The starting design was a 94-residue minibinder that laid two helices and nearby loops against a prefoldin subunit beta from an unclassified Methanosphaera.

Starting binder: SSAPPTIDLSGGGEKVVKLSKKRFEMLEVLVKSLLKDEPNASVKVTKKDGKDVLTVRIGNQPVIVIKIDDDDEGEDNSLVLAILIALIAVLNQQ

Target: MDMPQNVQEQLNQFQQVQQQAQSIAMQKQTVTLQINEAKKALDELSKTDDDRDVYRTSGPLLIKTTKADSESELKDNIEMLEIRQKTIEKQEKRIASRLEELQESLQSAMNQMQQ

Modelled complex:
């Protein structure tokens, strides 16, 4: 059995999974920022009179809307983003567990390599 | 068993690590294997002040120098793994 080759394969897997961990951490940061921006917009909107003109962007367009419609849209968007955040957190936990398993497997393989 | 200790090699410079000769030989084999497909990486073993020294260069990153303080007492591969994980982190810093 070629023990250095087995350990090398597991090190390669560890590197690949760690790259996935970095990618998911970036996705988590992006979603967290989007949630914070939407919540800030909702908070600012709550301080605005009901009859004040409110505008939203739609691609290249600026569309007049109401405070009530804007609040509803922001709340729906926050709800959707929070669902996505929970999915990302589940993926993050799974990747962390996989890294932990690979570390234990590497330790075992390295111990066998000394024989 | 236990999680390996955390080692940070991203800043480069000299680290002193207590390893047995047997564990250092394992570290050398595994580091060479880790870096074999990295065209901008090199690993070199030398002697300095009577101690084995592992020198790792990865691209334009600061040079990593690991000075081995020989210690027959250790049977734990966790330190070897900690060094490998730290090197992987440097490799992934693109």
């Amino acid at each position: 059995m070629d023990m250095p080759q087995n350990v090398q394969e597991q090190l390669n897997q560890f590197q690949q999974v760690q790259q996935q961990a970095q990618s998911i951490a970036m996705q988590k940061q992006t979603v967290t920022l989007q949630i914070n921006e939407a919540k800030k917009a909702l908070d600012e909107l709550s301080k605005t009179d009901d009859d004040r003109d409110v505008y939203r962007t739609s691609g290249p367009l600026l569309i007049k809307t109401t405070k009530a419609d804007s609040e509803s849209e922001l709340k729906d968007n926050i709800e959707m983003l929070e669902i996505r955040q929970k999915t990302i957190e589940k993926q993050e936990k799974r990747i962390a567990s996989r890294l932990e398993e690979l570390q234990e497997s590497l330790q075992s393989a390295m111990n066998q390599m000394q024989q | 068993s236990s999680a390996p200790p955390t080692i940070d090699l991203s800043g480069g410079g000299e680290k002193v690590v207590k390893l047995s000769k047997k564990r250092f030989e394992m570290l050398e084999v595994l580091v060479k294997s880790l870096l074999k497909d990295e065209p901008n990486a090199s690993v070199k073993v030398t002697k300095k002040d009577g101690k084995d020294v592992l020198t790792v260069r990865i691209g334009n990153q600061p040079v990593i120098v690991i000075k081995i303080d020989d210690d027959d007492e250790g049977e734990d591969n966790s330190l070897v793994l900690a060094i490998l994980i730290a090197l992987i982190a440097v490799l992934n810093q693109q």

On the binder's first helix, M26 and L30 rested against target M110, while S33 hydrogen-bonded to target Q8. Its second helix ran V80, L81, L84, I85 and I88 along a patch that included target L11, F14, L106 and M110, with N92 reaching target Q15 and Q19. The structures and binding outcomes described here are all predictions, with no experimental measurements behind them. Each step mutated the baseline, meaning the best design so far, and mutations always refer to the binder.

The first step was L91G, at a second-helix leucine that only grazed target Q15. Swapping it in gave a weaker predicted binder. Glycine made no lasting contact with the target, but so little was lost there that the cost may lie in the fold, since glycine tends to destabilize helices.

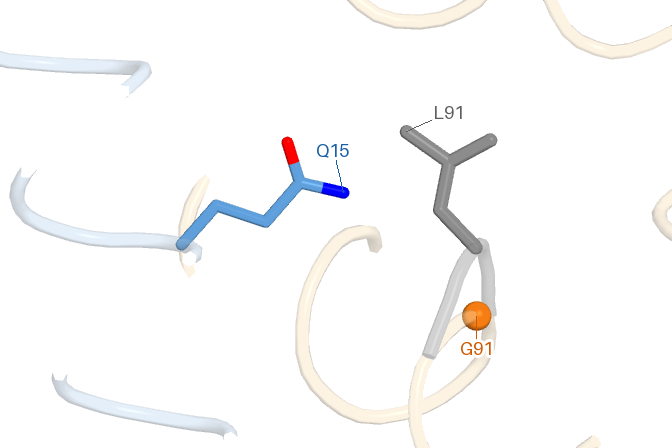
L91G beside target Q15, with the old side chain in gray, the new one in orange and target residues in blue. In every panel, a dashed line is a polar contact in that particular model; the text follows the consensus of the predictions, so the two can differ.

Next came S33Y, replacing the small serine that touched target Q8. With it in place, the target was engaged better in the model, and this became the baseline. Tyrosine gave up the hydrogen bond to Q8 but spread across target M3, Q8, L11 and N12, hydrogen-bonding to N12. Binder V29 and L30 also met target M3. The ring probably covered surface that serine could not reach, while its hydroxyl suited the polar rim.

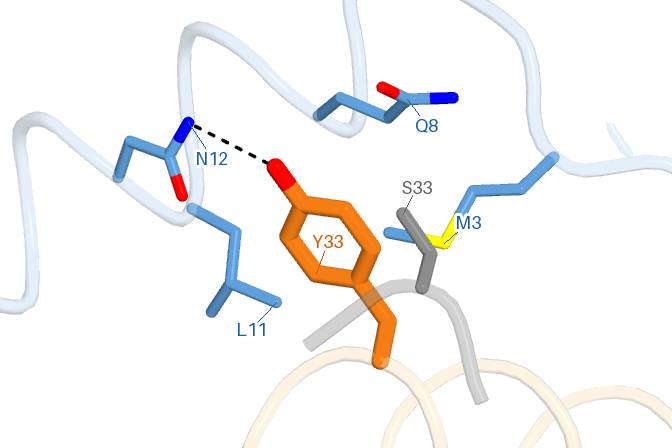
S33Y with target M3, Q8, L11 and N12.

R23Q+G74S+A89V changed a first-helix arginine that brushed target Q114, a loop glycine with no steady contact, and a second-helix alanine that brushed target Q22. The prediction was an improvement, and all three were carried forward. Q23 and S74 stayed peripheral and binder N77 let go of target M110, while V89 settled against target Q18. That added packing is a plausible explanation, though the mutations were not tested separately.

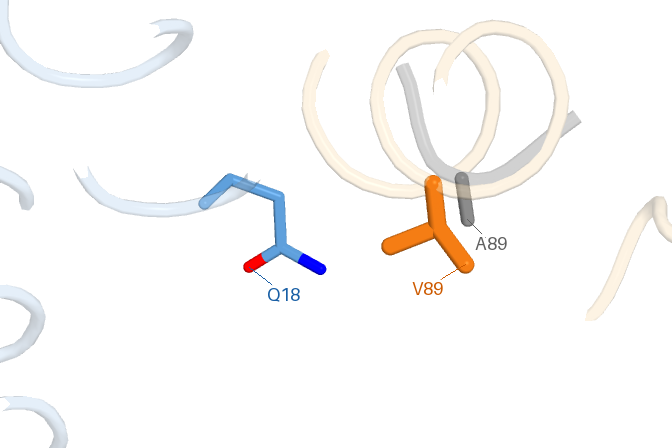
A89V with target Q18.

Q93N shortened a glutamine at the end of the second helix that hardly reached target Q22. The resulting design was expected to bind much like the baseline, which stayed. Asparagine did form a hydrogen bond to Q22, but an exposed bond competes with water and may add little.

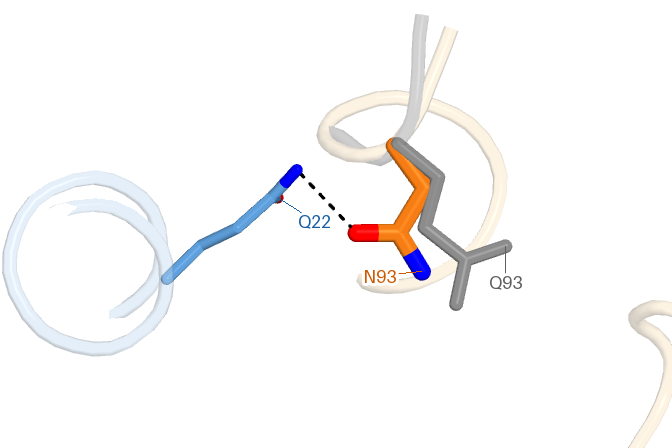
Q93N with target Q22.

P4L+N92S altered a loop proline lying on target Q103 and an asparagine hydrogen-bonded to target Q19. With both in place, modelled binding was better, and the pair joined the baseline. L4 kept the Q103 contact. S92 touched target Q18 and Q19, now hydrogen-bonding to Q18, and binder S78 gained a bond to target Q107. The smaller serine may have let the helix seat more comfortably, but the credit belongs to the pair.

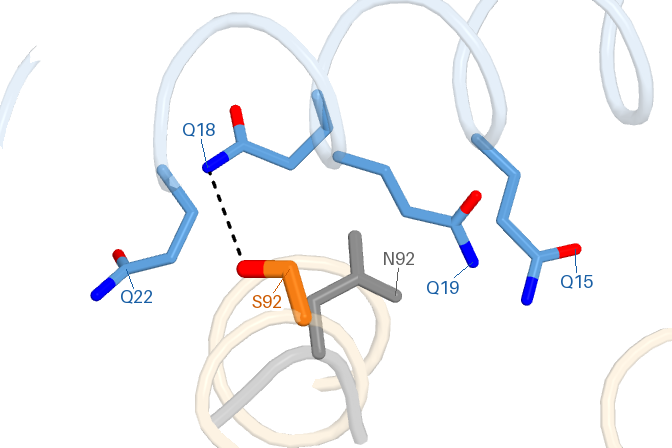
N92S with target Q15, Q18, Q19 and Q22.

V29A+Y33F+V89E changed the valine on target M1 and M3, the tyrosine bonded to target N12, and the valine on target Q18. This was a predicted regression. Phenylalanine kept the ring's packing but had no hydroxyl for N12. A29 and E89 scarcely reached their partners, and binder S92 lost its bond to Q18. Any of these losses could have contributed.

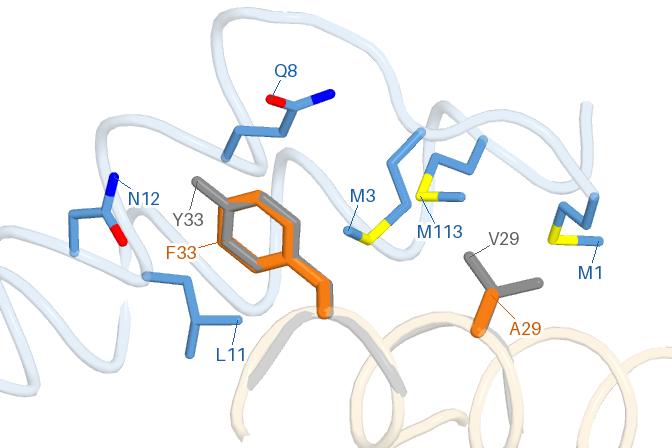
Y33F and V29A with target M1, M3, Q8, L11, N12 and M113.

Y33I+D76F+V89I replaced the same tyrosine, a loop aspartate skimming target Q107, and the valine on target Q18. Swapping them in left a far weaker predicted binder. I89 still met Q18, but F76 found no steady partner and I33 touched only target Q8. Binder S78 and S92 lost their hydrogen bonds, and L84 shifted from target L11 to M110. Without the ring, the helices may have sat differently.

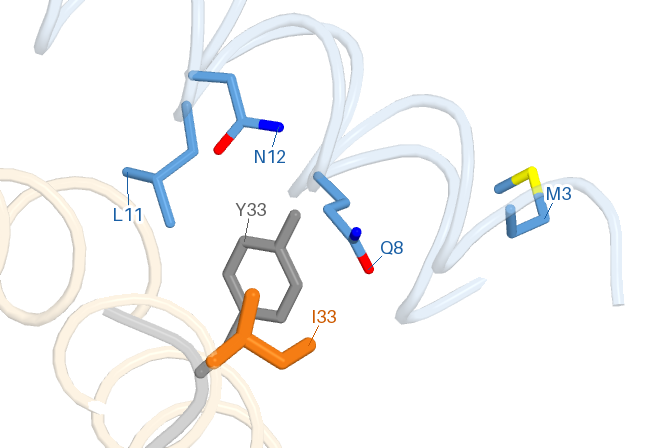
Y33I with target M3, Q8, L11 and N12.

Y33R+L34M exchanged the tyrosine spanning target M3 to N12 and its neighbor, which grazed target Q15. The target was engaged less well in the model. M34 remained marginal, R33 held only target Q8, and binder M26 and V29 came off target M1. Arginine is long, but its flexible, charged side chain seems a poor substitute for a ring on this partly greasy patch.

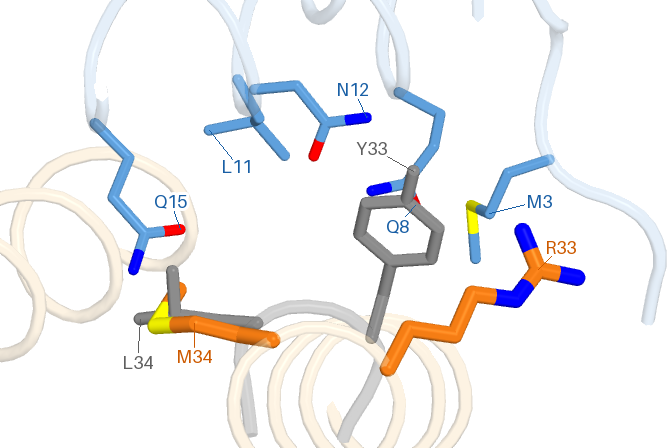
Y33R and L34M with target M3, Q8, L11, N12 and Q15.

Y33T+N77T+V80M combined a change to that tyrosine with changes to a loop asparagine bonded to target N111 and Q114 and a second-helix valine on target M110. The computed result was a setback. T77 hydrogen-bonded to target Q107 and N111, M80 kept M110, and binder K22 and Q23 gained bonds to target Q114. However, T33 reached only target M3, and binder L84 left target L11. The new polar contacts apparently could not make up for the lost packing.

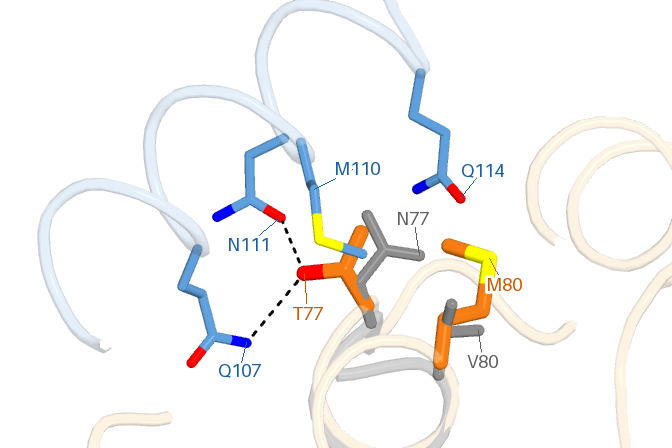
N77T and V80M with target Q107, M110, N111 and Q114.

S2F+E38P+Q93M involved residues at the fringe: loop S2 near target Q103 and E104, loop E38 near target Q15, and Q93 near target Q22. Predicted binding ended up about level with the baseline, so none was kept. F2 only brushed target Q107, P38 had no stable contact, and M93 stayed at the edge of Q22. Greasy side chains probably offer little where they cannot be buried.

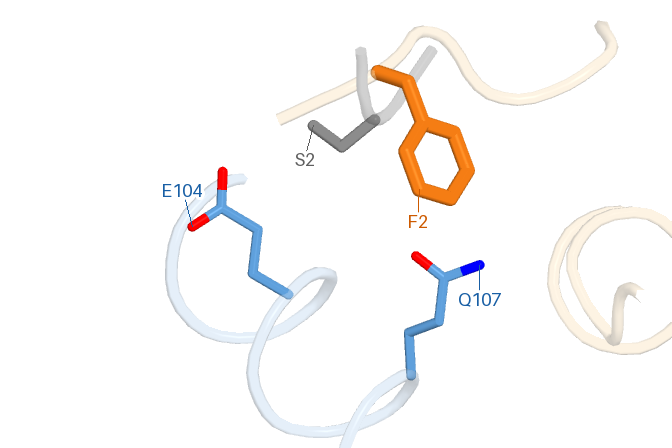
S2F with target E104 and Q107.

I88Y+S92R enlarged an isoleucine nestled against target F14, Q15 and Q18, and the serine bonded to Q18 one turn along. With these in place, predicted binding was far worse. The complex could not be modelled reliably, so there were no new contacts to read. Crowding by two bulky side chains is a reasonable guess.

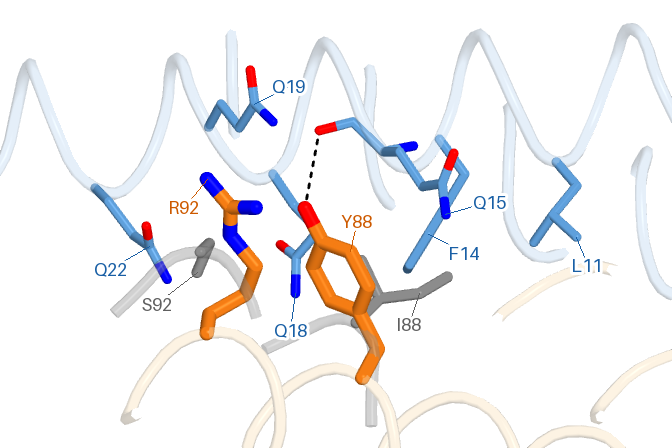
I88Y and S92R with target L11, F14, Q15, Q18, Q19 and Q22.

L4I+L34A+I88Q changed the leucine on target Q103, the leucine grazing target Q15, and the isoleucine against target F14. The prediction was a large regression. Both Q88 and the backbone of A34 hydrogen-bonded to Q15, but I4 loosened, and binder S92 lost its bond to target Q18 and its packing on Q19. A polar amide may be a poor neighbor for F14, although the other mutations could share the blame.

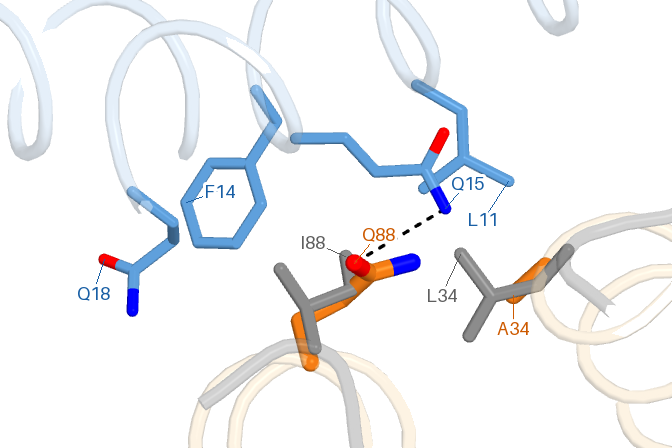
I88Q and L34A with target L11, F14, Q15 and Q18.

V29I+L30T+S92R altered the valine on target M1 and M3, the leucine bridging target M3 and M110, and the serine bonded to target Q18. The swap produced a much weaker binder in the model. I29 preserved its contacts, but T30 no longer reached M110, R92 touched only target Q19, and binder L84 slipped off target L11. A polar residue in the hydrophobic center and a bulky one at 92 are both plausible causes.

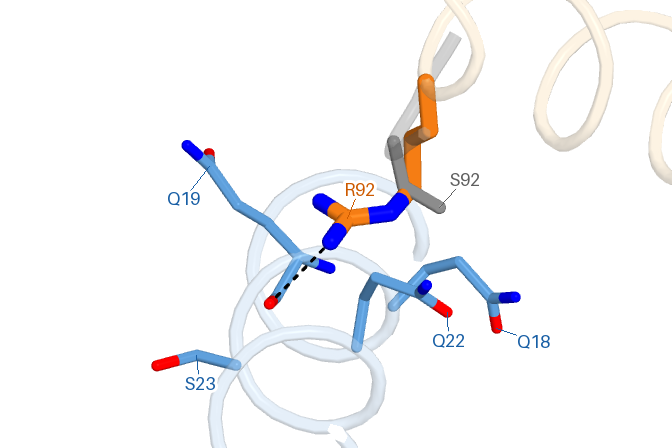
S92R with target Q18, Q19, Q22 and S23.

L81W acted alone, on a second-helix leucine set against target L106, Q107 and M110. With tryptophan there, the target was expected to be engaged far less well. It touched the same residues, and the only bond lost was from binder S78 to Q107, so the contacts hardly explain so large a drop. The big, rigid ring may simply have fitted badly in a leucine-sized space.

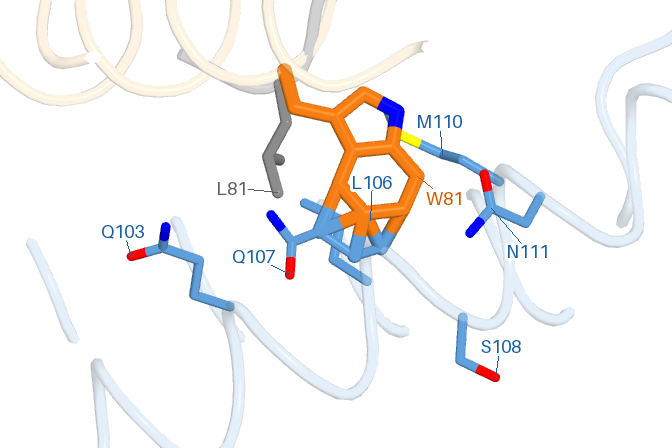
L81W with target Q103, L106, Q107, S108, M110 and N111.

V29A+S92D trimmed the valine on target M1 and M3 and put a charge in place of the serine bonded to target Q18. Computed binding fell below the baseline. A29 again barely reached the methionines, and D92 kept only target Q19. Thinner packing and the missing Q18 bond could each have mattered.

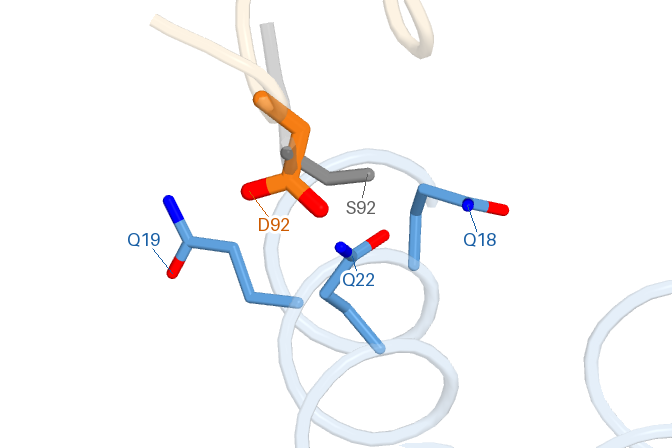
S92D with target Q18, Q19 and Q22.

Y33L was a single mutation of the tyrosine covering target M3, Q8, L11 and N12. Swapping it in weakened predicted binding. Leucine kept M3 and Q8 but missed L11 and N12, even as binder E38 gained a bond to target Q15. Hydrophobicity alone was seemingly not enough without tyrosine's reach and hydroxyl.

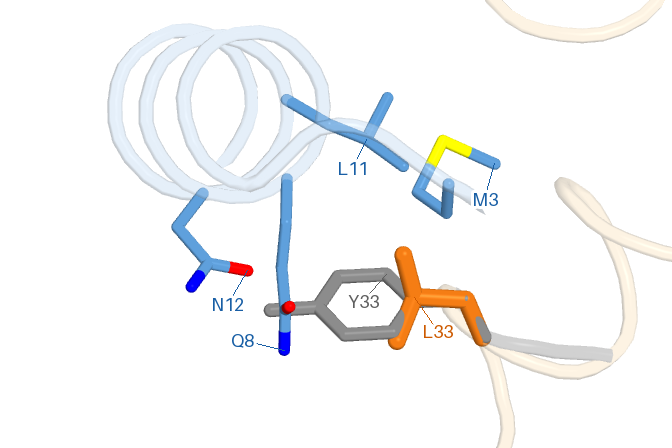
Y33L with target M3, Q8, L11 and N12.

E25L+L34I changed first-helix residues that only skimmed target M1 and Q15, respectively. With them in place, the modelled binding was about as good as before, and the baseline stayed. L25 remained marginal and I34 packed against target L11 and Q15, while binder V29 lost M1. The small gain and loss may have cancelled.

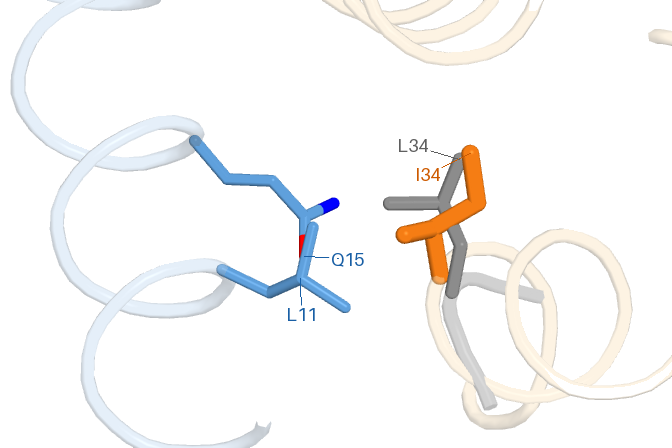
L34I with target L11 and Q15.

The best design overall therefore carried P4L+R23Q+S33Y+G74S+A89V+N92S. It was predicted to bind far better than the starting design, with a confidently modelled interface.

Final binder: SSALPTIDLSGGGEKVVKLSKKQFEMLEVLVKYLLKDEPNASVKVTKKDGKDVLTVRIGNQPVIVIKIDDDDESEDNSLVLAILIALIVVLSQQ

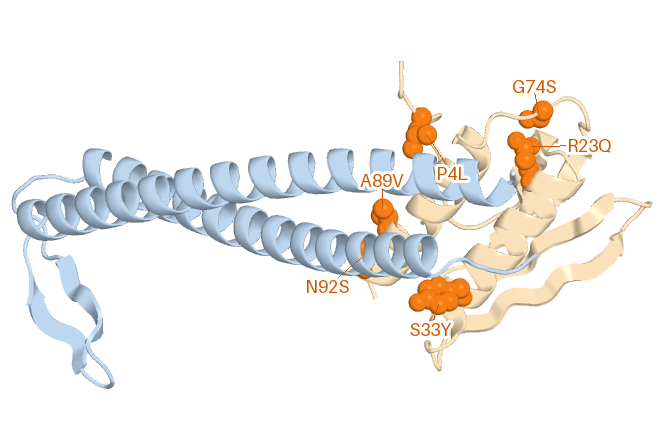
The final complex, with the target in pale blue, the binder in pale orange and side chains that differ from the start as orange spheres.

For this target, the predictions favor a snug hydrophobic center with neutral polar residues at its rim. Binder M26, V29 and L30 cover the target's methionines, while V80, L81, L84, I85 and I88 follow target M110, L106, L11 and F14 with medium-sized aliphatic side chains. Tyrosine at binder position 33 has the clearest support, pairing broad packing with a bond to target N12: it helped on its own, and every design that replaced it fared worse. Valine at 89 and serine at 92 appear to suit target Q18, and N77 and S78 supply bonds to target N111, Q114 and Q107, though none of these was isolated.

The predictions argue against tryptophan at binder position 81 and glycine at 91. Less certainly, because the mutations came in groups, they disfavor alanine at 29, threonine at 30, a bulky or polar residue at 88, and a charge at 92. Extra hydrogen bonds or greasy residues at the fringe brought no clear predicted gain.